The target was a polyketide cyclase from Actinomycetes.

Target sequence: MLQKNDVVRGKTFIRASANQVYDTVSDIRRIPEWSPECVRAEWVAADRFRGSNRRRLGRWSTEARIVTADPGRRFSFAVQMGGSDFTQWTYRMEPAAAGCLLIEEMRMCVDLPVLALLFERLALRVRDRRADLQGNIDQSLLRLRRIVESEHGGLLSGDPR

Starting minibinder: LPEYTDMYESYEFDLEDMDELQESIEEYVSVLPFVERVVEKAVRTGDPDDIEEARQVLGMMAHFADQLAENAERLEREAQ

Here is the predicted structure of the unmutated complex.
Amino acid sequence: MLQKNDVVRGKTFIRASANQVYDTVSDIRRIPEWSPECVRAEWVAADRFRGSNRRRLGRWSTEARIVTADPGRRFSFAVQMGGSDFTQWTYRMEPAAAGCLLIEEMRMCVDLPVLALLFERLALRVRDRRADLQGNIDQSLLRLRRIVESEHGGLLSGDPR
Amino acid sequence: LPEYTDMYESYEFDLEDMDELQESIEEYVSVLPFVERVVEKAVRTGDPDDIEEARQVLGMMAHFADQLAENAERLEREAQ
Repeated sequence: MLQKNDVVRGKTFIRASANQVYDTVSDIRRIPEWSPECVRAEWVAADRFRGSNRRRLGRWSTEARIVTADPGRRFSFAVQMGGSDFTQWTYRMEPAAAGCLLIEEMRMCVDLPVLALLFERLALRVRDRRADLQGNIDQSLLRLRRIVESEHGGLLSGDPR
Repeated sequence: LPEYTDMYESYEFDLEDMDELQESIEEYVSVLPFVERVVEKAVRTGDPDDIEEARQVLGMMAHFADQLAENAERLEREAQ
């Protein structure tokens, strides 16, 4: 069972600049393009957005608050439960000679509540949430790599000079 | 205690057939031991935090039960 400060993390190398990766991951309305669950995301305030999610045969909504928006370096938001931070999601961009290392991580802000455990069992049909989260992160990163490299043609195509 | 009801109250599902209904009921039954432990603790302690946790868990279970009943009625109608 996940405990406060537990982290699930993945990484991928993207042949694009850190700024190009940041511009994609920070556009929360595009989350459905890489998230296995999110089908729509919209701003509801300057620093808060709402996601409409679907998994299996069910749907639900979540809200998140922006924690950090540091262009080309870090973008982070915290999913809310009961008006408090539940999980914090962080994208870090580390520039490299031929592109950018993108790191996506989820950190538990609290010990997993019984209510959240029940939701995972009933709605998500998941008993090993750590493994499920790892799979979702890995899939999201693969999709992000494909999206960003497709749109910027890697550094060769996206670099006019 | 934080109010965790916002997320699960938004949860809705539309089951496609009786097999999915049965799987959903089986999963609902599988978590009842957790629900029982939470309620029994609230009864034993009388602690306001334990009572609030029991209230939220029972509210979630009631919400899921309502969704299951609604789906069962719809699937029964569709079978006729």

All structures and binding outcomes described here were computed, and none was measured.

The first mutant put arginine in place of the binder's Glu16, isoleucine in place of Glu23 and alanine in place of Val31, and the calculation strongly disfavored it. Val31 had nestled against the target's Leu118, Arg121 and Leu122, while the glutamates made little contact. Alanine may have left a hollow, but the mutant could not be placed reliably.

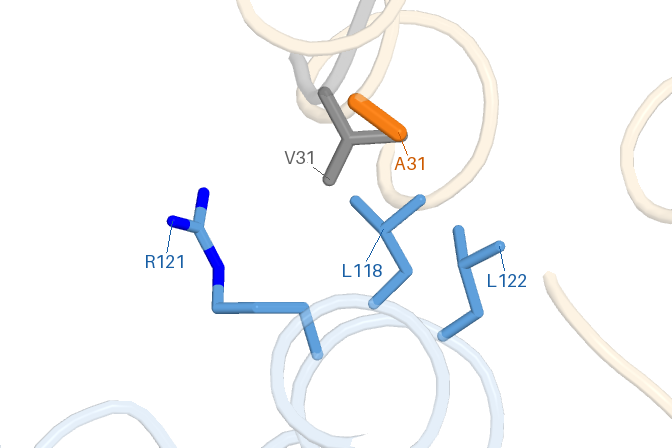
Alanine in place of Val31, overlaid on the earlier pose, with the old side chain gray, the new one orange and target Leu118, Arg121 and Leu122 blue. Here and below, any dashes link polar atoms that lie close in one sampled model; some don't hold up in repeat predictions, and the text doesn't count them.

Leucine in place of Val57, with tryptophan in place of Phe64, was neither favored nor disfavored against the running best, still the starting design. On the binder's second helix, Leu57 added target Val114 to its contact with Leu118. Trp64 kept target Leu122 and traded Ala123 for Leu118 and Phe119. This hydrophobic surface apparently had room for larger side chains.

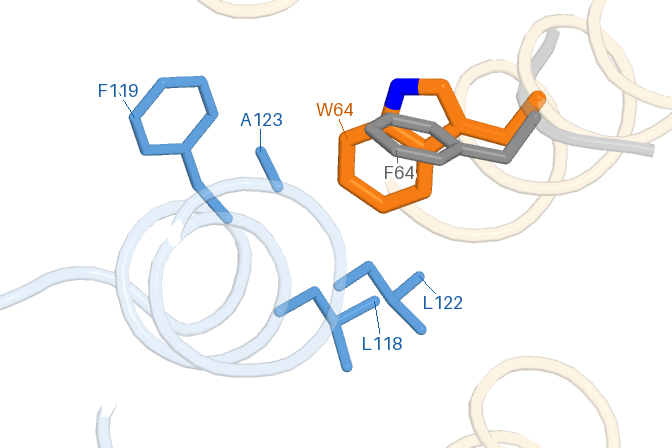
Tryptophan in place of Phe64, beside target Leu118, Phe119, Leu122 and Ala123.

The calculation was also indifferent to isoleucine in place of Met60. Methionine had spanned the target's Leu115, Leu118 and Phe119, whereas the shorter, branched isoleucine held only Leu118. New packing by the binder's N-terminal loop may have compensated.

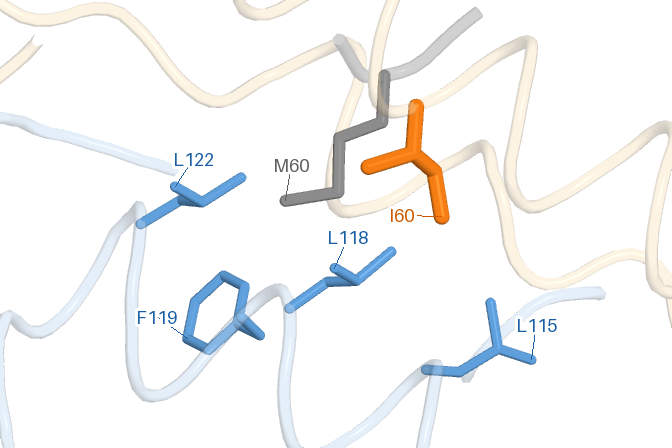
Isoleucine in place of Met60, with target Leu115, Leu118 and Phe119.

Lysine in place of Glu27, together with valine in place of Phe64, was heavily disfavored. From the binder's first helix, Glu27 had formed salt bridges to target Arg121 and Arg127, and Phe64 had covered target Leu122 and Ala123. Charge repulsion and lost packing were both plausible causes, with no dependable structure to tell them apart.

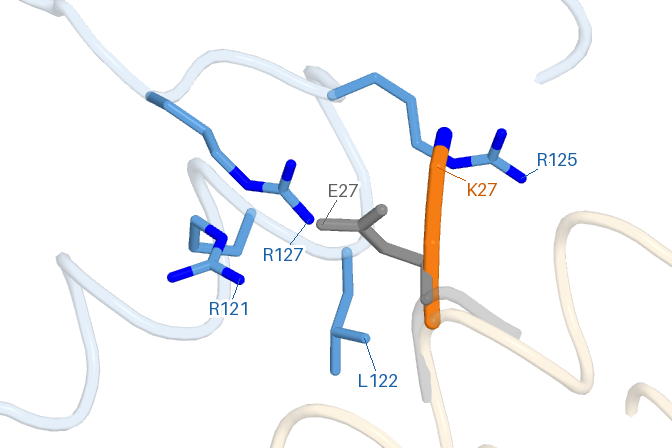
Lysine in place of Glu27, overlaid on the earlier pose near target Arg121, Arg125 and Arg127.

With aspartate in place of Glu27 and asparagine in place of Gln56, the calculation showed no real preference. The shorter acid gave up glutamate's contacts but formed a salt bridge with target Arg125, while binder position 56 only grazed target Leu115 either way. Keeping a negative charge near these arginines seemed sufficient.

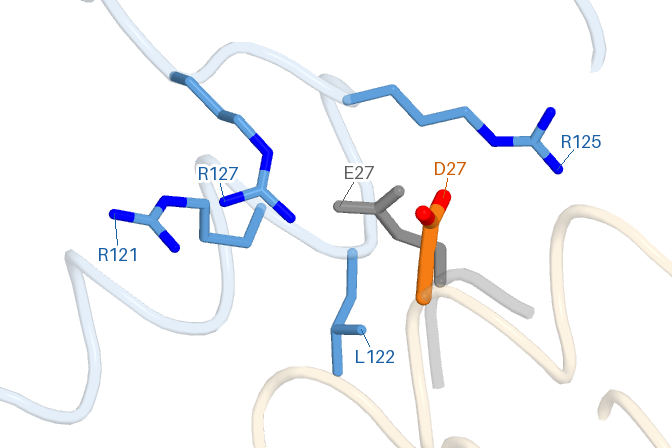
Aspartate in place of Glu27, among target Arg121, Arg125 and Arg127.

Proline in place of Phe64, on its own, was strongly disfavored. It still touched target Leu122 but lost Ala123, and the binder's Val57 and Met60 shed packing too. Proline lacks both an aromatic ring and the backbone NH that a helix uses, so it probably unsettled the second helix as well.

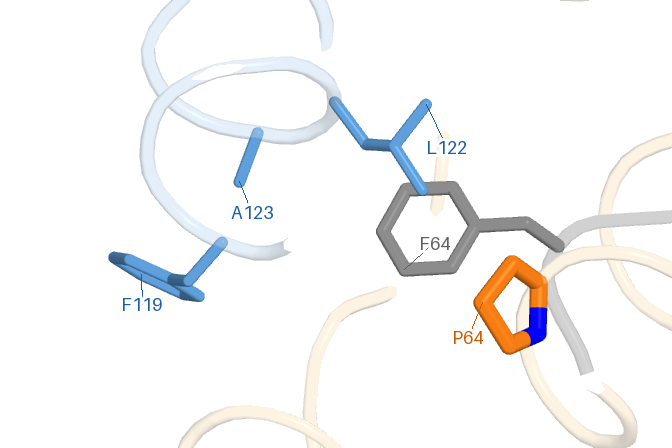
Proline in place of Phe64, facing target Phe119, Leu122 and Ala123.

The next mutant combined phenylalanine in place of Ser10, tyrosine in place of Glu20 and glutamine in place of Glu27, and was disfavored by a wide margin. Ser10 had hydrogen-bonded to the backbone of target Ser61, and Glu20 had brushed target Leu57. Neutralizing Glu27 would remove its salt bridges, but no trustworthy complex emerged and no single edit could be blamed.

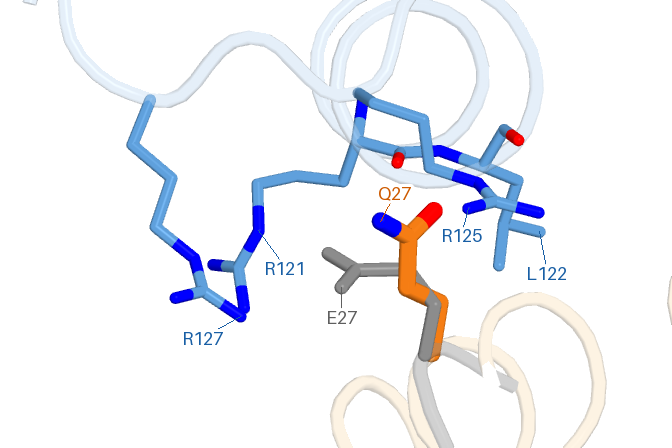
Glutamine in place of Glu27, superimposed on the earlier pose with target Arg121, Arg125 and Arg127.

Methionine in place of Tyr8, glutamine in place of Tyr11 and leucine in place of Phe13 gave a mutant that the calculation disfavored. In the binder's loop, Tyr11 had lain across target Gly58, Arg59, Trp60, Phe119 and Ala123, linking a strand to a helix. Glutamine kept only Phe119. Met8 also loosened from target Leu115, and Leu13's new packing against target Leu57 apparently fell short of making up the losses.

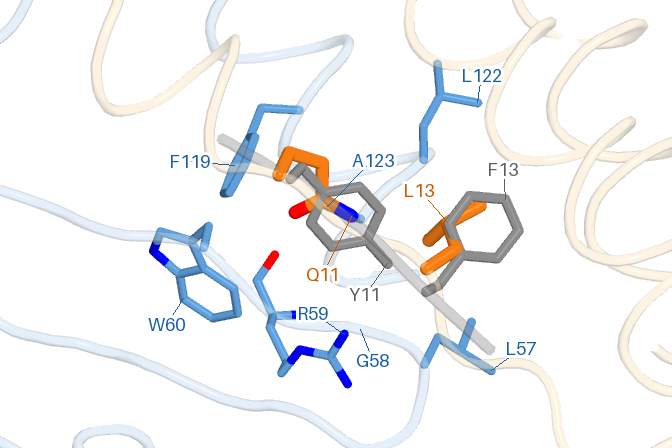
Glutamine in place of Tyr11 and leucine in place of Phe13, near target Leu57, Trp60 and Phe119.

Isoleucine in place of Tyr11, paired with aspartate in place of Glu20, came out about level with the running best. Isoleucine likewise kept only target Phe119. However, Asp20 gained a salt bridge to target Arg56, and the binder's Asp14 gained one to target Arg54, perhaps offsetting the missing ring.

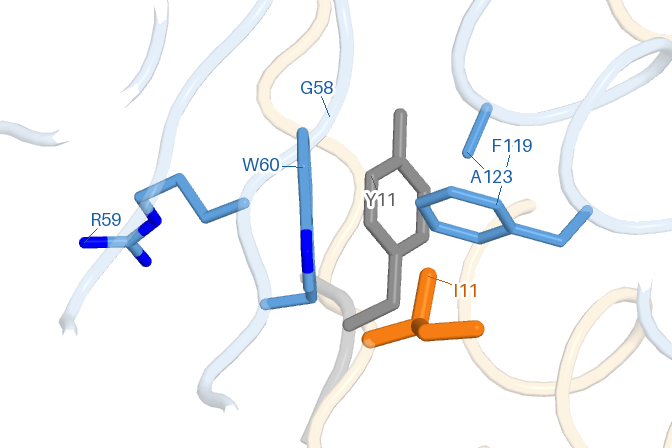
Isoleucine in place of Tyr11, with target Arg59, Trp60 and Phe119.

Lysine in place of Glu53, with glycine in place of Phe64, was sharply disfavored, and the binder's placement became uncertain. Glu53 had only skimmed target Val114. Glycine, which removes the ring and tends to destabilize helices, was therefore the likelier cause, though it was not tested alone.

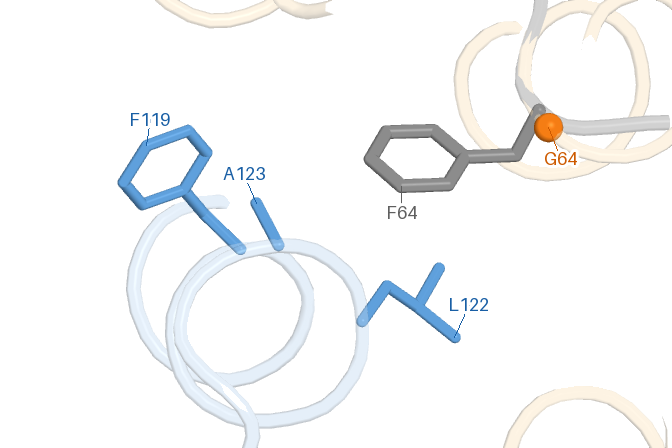
Glycine in place of Phe64, opposite target Phe119, Leu122 and Ala123.

When isoleucine in place of Met60 was joined by arginine in place of Phe64, the calculation strongly disfavored the pair. Arg64 hydrogen-bonded to the backbone of target Leu122 but lost Ala123, and the binder's Tyr11 left target Trp60 and Phe119. Ile60 again held only target Leu118. Since that edit had been neutral alone, the result pointed to a charge ill suited to this nonpolar patch.

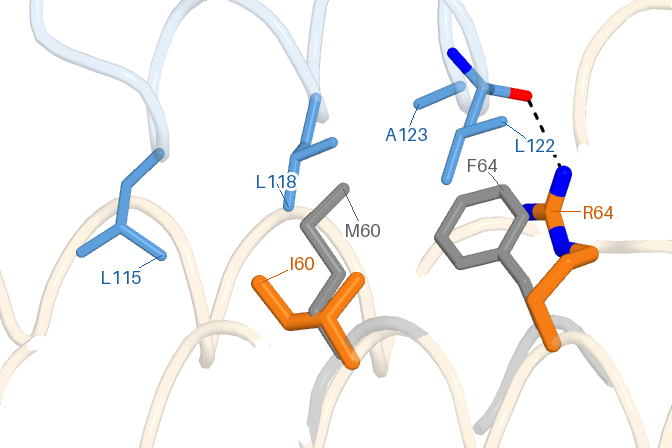
Isoleucine in place of Met60 and arginine in place of Phe64, with the old binder overlaid on the new pose near target Leu118 and Leu122.

Isoleucine in place of both Phe13 and Leu15 was disfavored. These loop residues had only light contact around target Leu57, and it dwindled further, while the binder's Asp14, between them, lost its salt bridge to target Arg59. Branching close to the backbone may have altered the loop's shape.

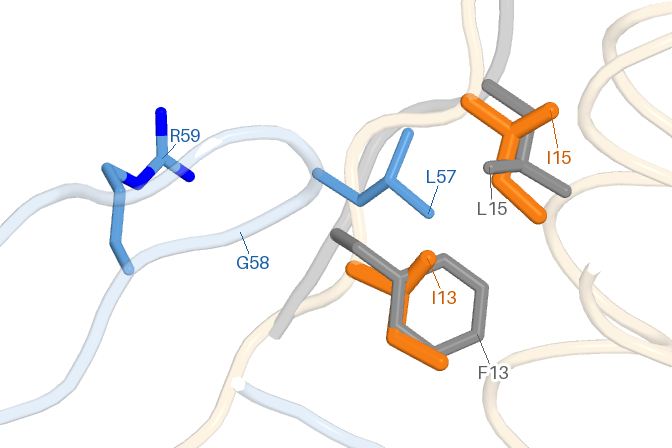
Isoleucine in place of Phe13 and Leu15, alongside target Leu57, Gly58 and Arg59.

Threonine in place of Ser10, leucine in place of Tyr11 and proline in place of Leu15 were together disfavored. Thr10 preserved the hydrogen bond to target Ser61, and Pro15 stayed peripheral. Leu11 held the target's Phe119 and Ala123 but released the strand from Gly58 to Trp60, a possible cause alongside proline's rigidity.

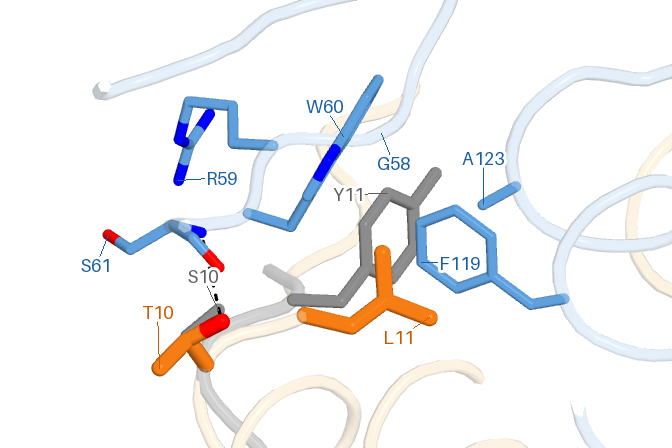
Leucine in place of Tyr11 and threonine in place of Ser10, with target Trp60, Ser61 and Phe119.

Asparagine in place of Tyr11 was favored by the calculation and became the running best. Unlike glutamine, isoleucine or leucine here, it stayed against target Gly58 and Arg59, and it added a hydrogen bond to Arg59's backbone. That grip on the strand may have helped, as may new packing elsewhere on target Leu57 and Leu118. Yet the binder's Glu12 and Asp14 lost salt bridges to Arg59, so the contacts explained the gain only partly.

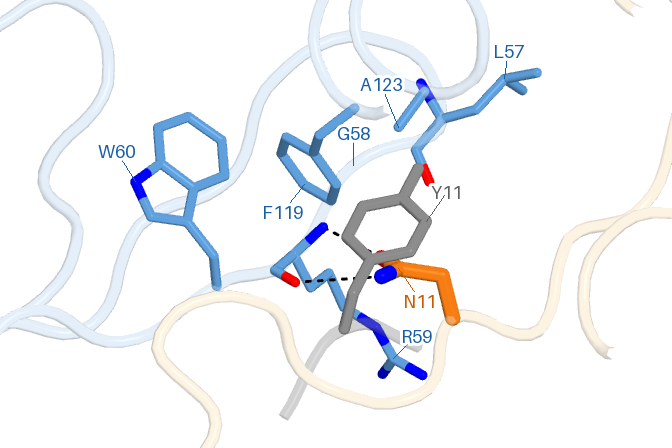
Asparagine in place of Tyr11, beside target Gly58, Arg59 and Phe119.

On that background, aspartate in place of Glu3, asparagine in place of Ser10 and isoleucine in place of Phe34 were favored, and all were carried forward. Phe34, on the first helix, had rested on target Leu117; isoleucine met Leu118 instead, in the midst of the hydrophobic patch. Asp3 and Asn10 made only glancing contact, although the binder's Tyr4 gained target Gly82 and Phe86. The credit could not be divided among the edits.

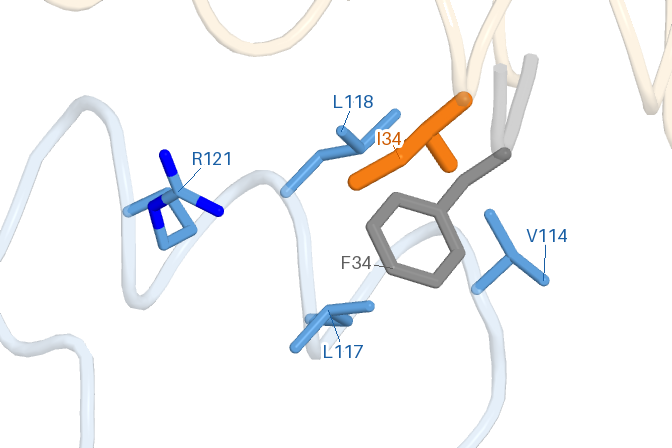
Isoleucine in place of Phe34, near target Leu117 and Leu118.

Then came tyrosine in place of Asn11 and phenylalanine in place of Val57, a mutant that the calculation favored, making it the new running best. The restored tyrosine regained target Trp60 and hydrogen-bonded to the backbones of target Gly58 and Ala123. Phe57 spread over target Val114, Leu115 and Leu118, where valine had reached only Leu118. Broader hydrophobic cover plausibly helped, but neither edit was isolated on this background.

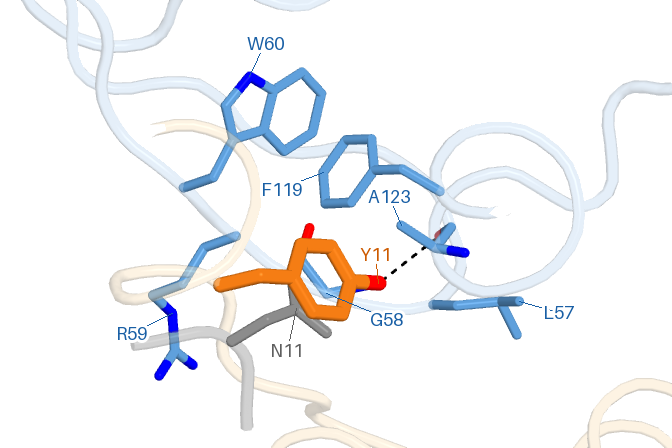
Tyrosine in place of Asn11, with target Gly58, Trp60, Phe119 and Ala123.

Phenylalanine in place of Asp14 was heavily disfavored against that design. The loop aspartate had formed salt bridges with target Arg54 and Arg59 and a backbone hydrogen bond with target Leu57. Phenylalanine made no lasting contact, and the binder's Asn10, Tyr11 and Leu15 lost interactions too, suggesting that the acid had anchored this stretch.

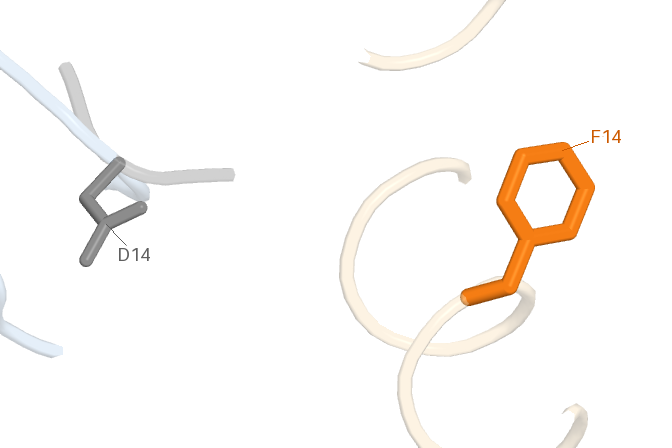
Phenylalanine in place of Asp14, with the old binder overlaid on the new pose and no target residue near enough to draw.

Tyrosine in place of Phe64 was strongly disfavored by the calculation, although it added only a hydroxyl. Phenylalanine had packed against target Phe119, Leu122 and Ala123; tyrosine kept only Leu122 and hydrogen-bonded to its backbone. Accommodating the polar group may have drawn the ring off the nonpolar patch, much as with arginine.

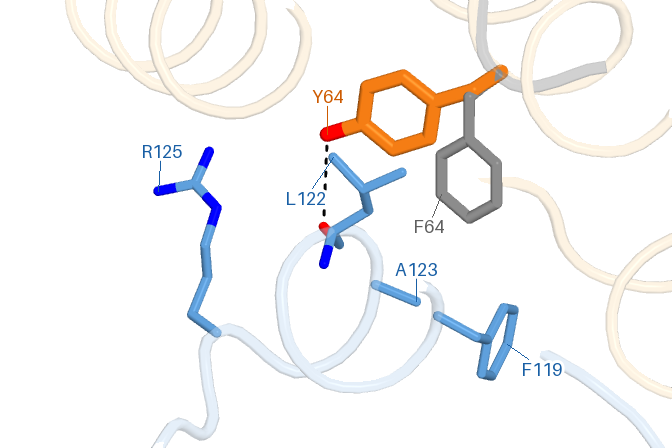
Tyrosine in place of Phe64, near target Phe119, Leu122, Ala123 and Arg125.

The best design overall carried aspartate in place of Glu3, asparagine in place of Ser10, isoleucine in place of Phe34 and phenylalanine in place of Val57, with Tyr11 restored. The calculation favored it greatly over the start.

Final sequence: LPDYTDMYENYEFDLEDMDELQESIEEYVSVLPIVERVVEKAVRTGDPDDIEEARQFLGMMAHFADQLAENAERLEREAQ

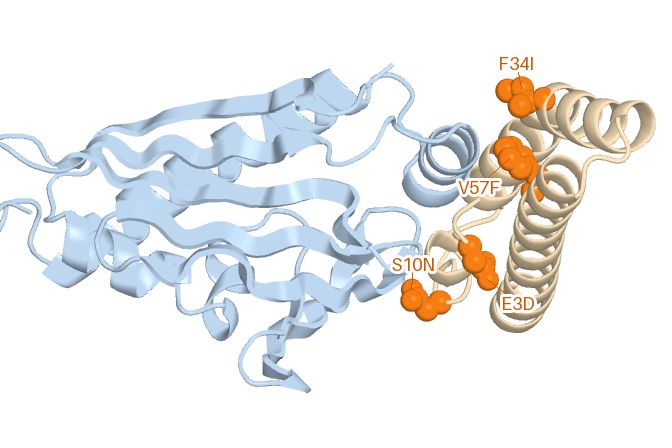
The final complex, with the target pale blue, the binder pale orange and side chains that differ from the start as orange spheres.

The predictions favored a binder that covered the target's helical surface from Val114 to Ala123 with nonpolar side chains, here Val31, Ile34, Phe57, Met60 and Phe64. Binder positions 57 and 60 tolerated other hydrophobic residues. Position 64 was more demanding: it accepted tryptophan, but every mutant with tyrosine, arginine, proline, valine or glycine there was strongly disfavored.

They also favored acids facing the target's arginines, with binder Asp14 at Arg54 and Arg59, and glutamate or aspartate at binder position 27 near Arg121, Arg125 and Arg127. In the binder's loop, Tyr4 and Met7 lay against target Met81 and Phe86, Asn10 hydrogen-bonded to target Ser61, and position 11 fared best as tyrosine or asparagine, which held the target strand at Gly58 and Arg59. The changes to avoid, according to the predictions, were removing those acids, loosening the loop from that strand without compensation, and putting a small, charged or hydroxyl-tipped residue at position 64.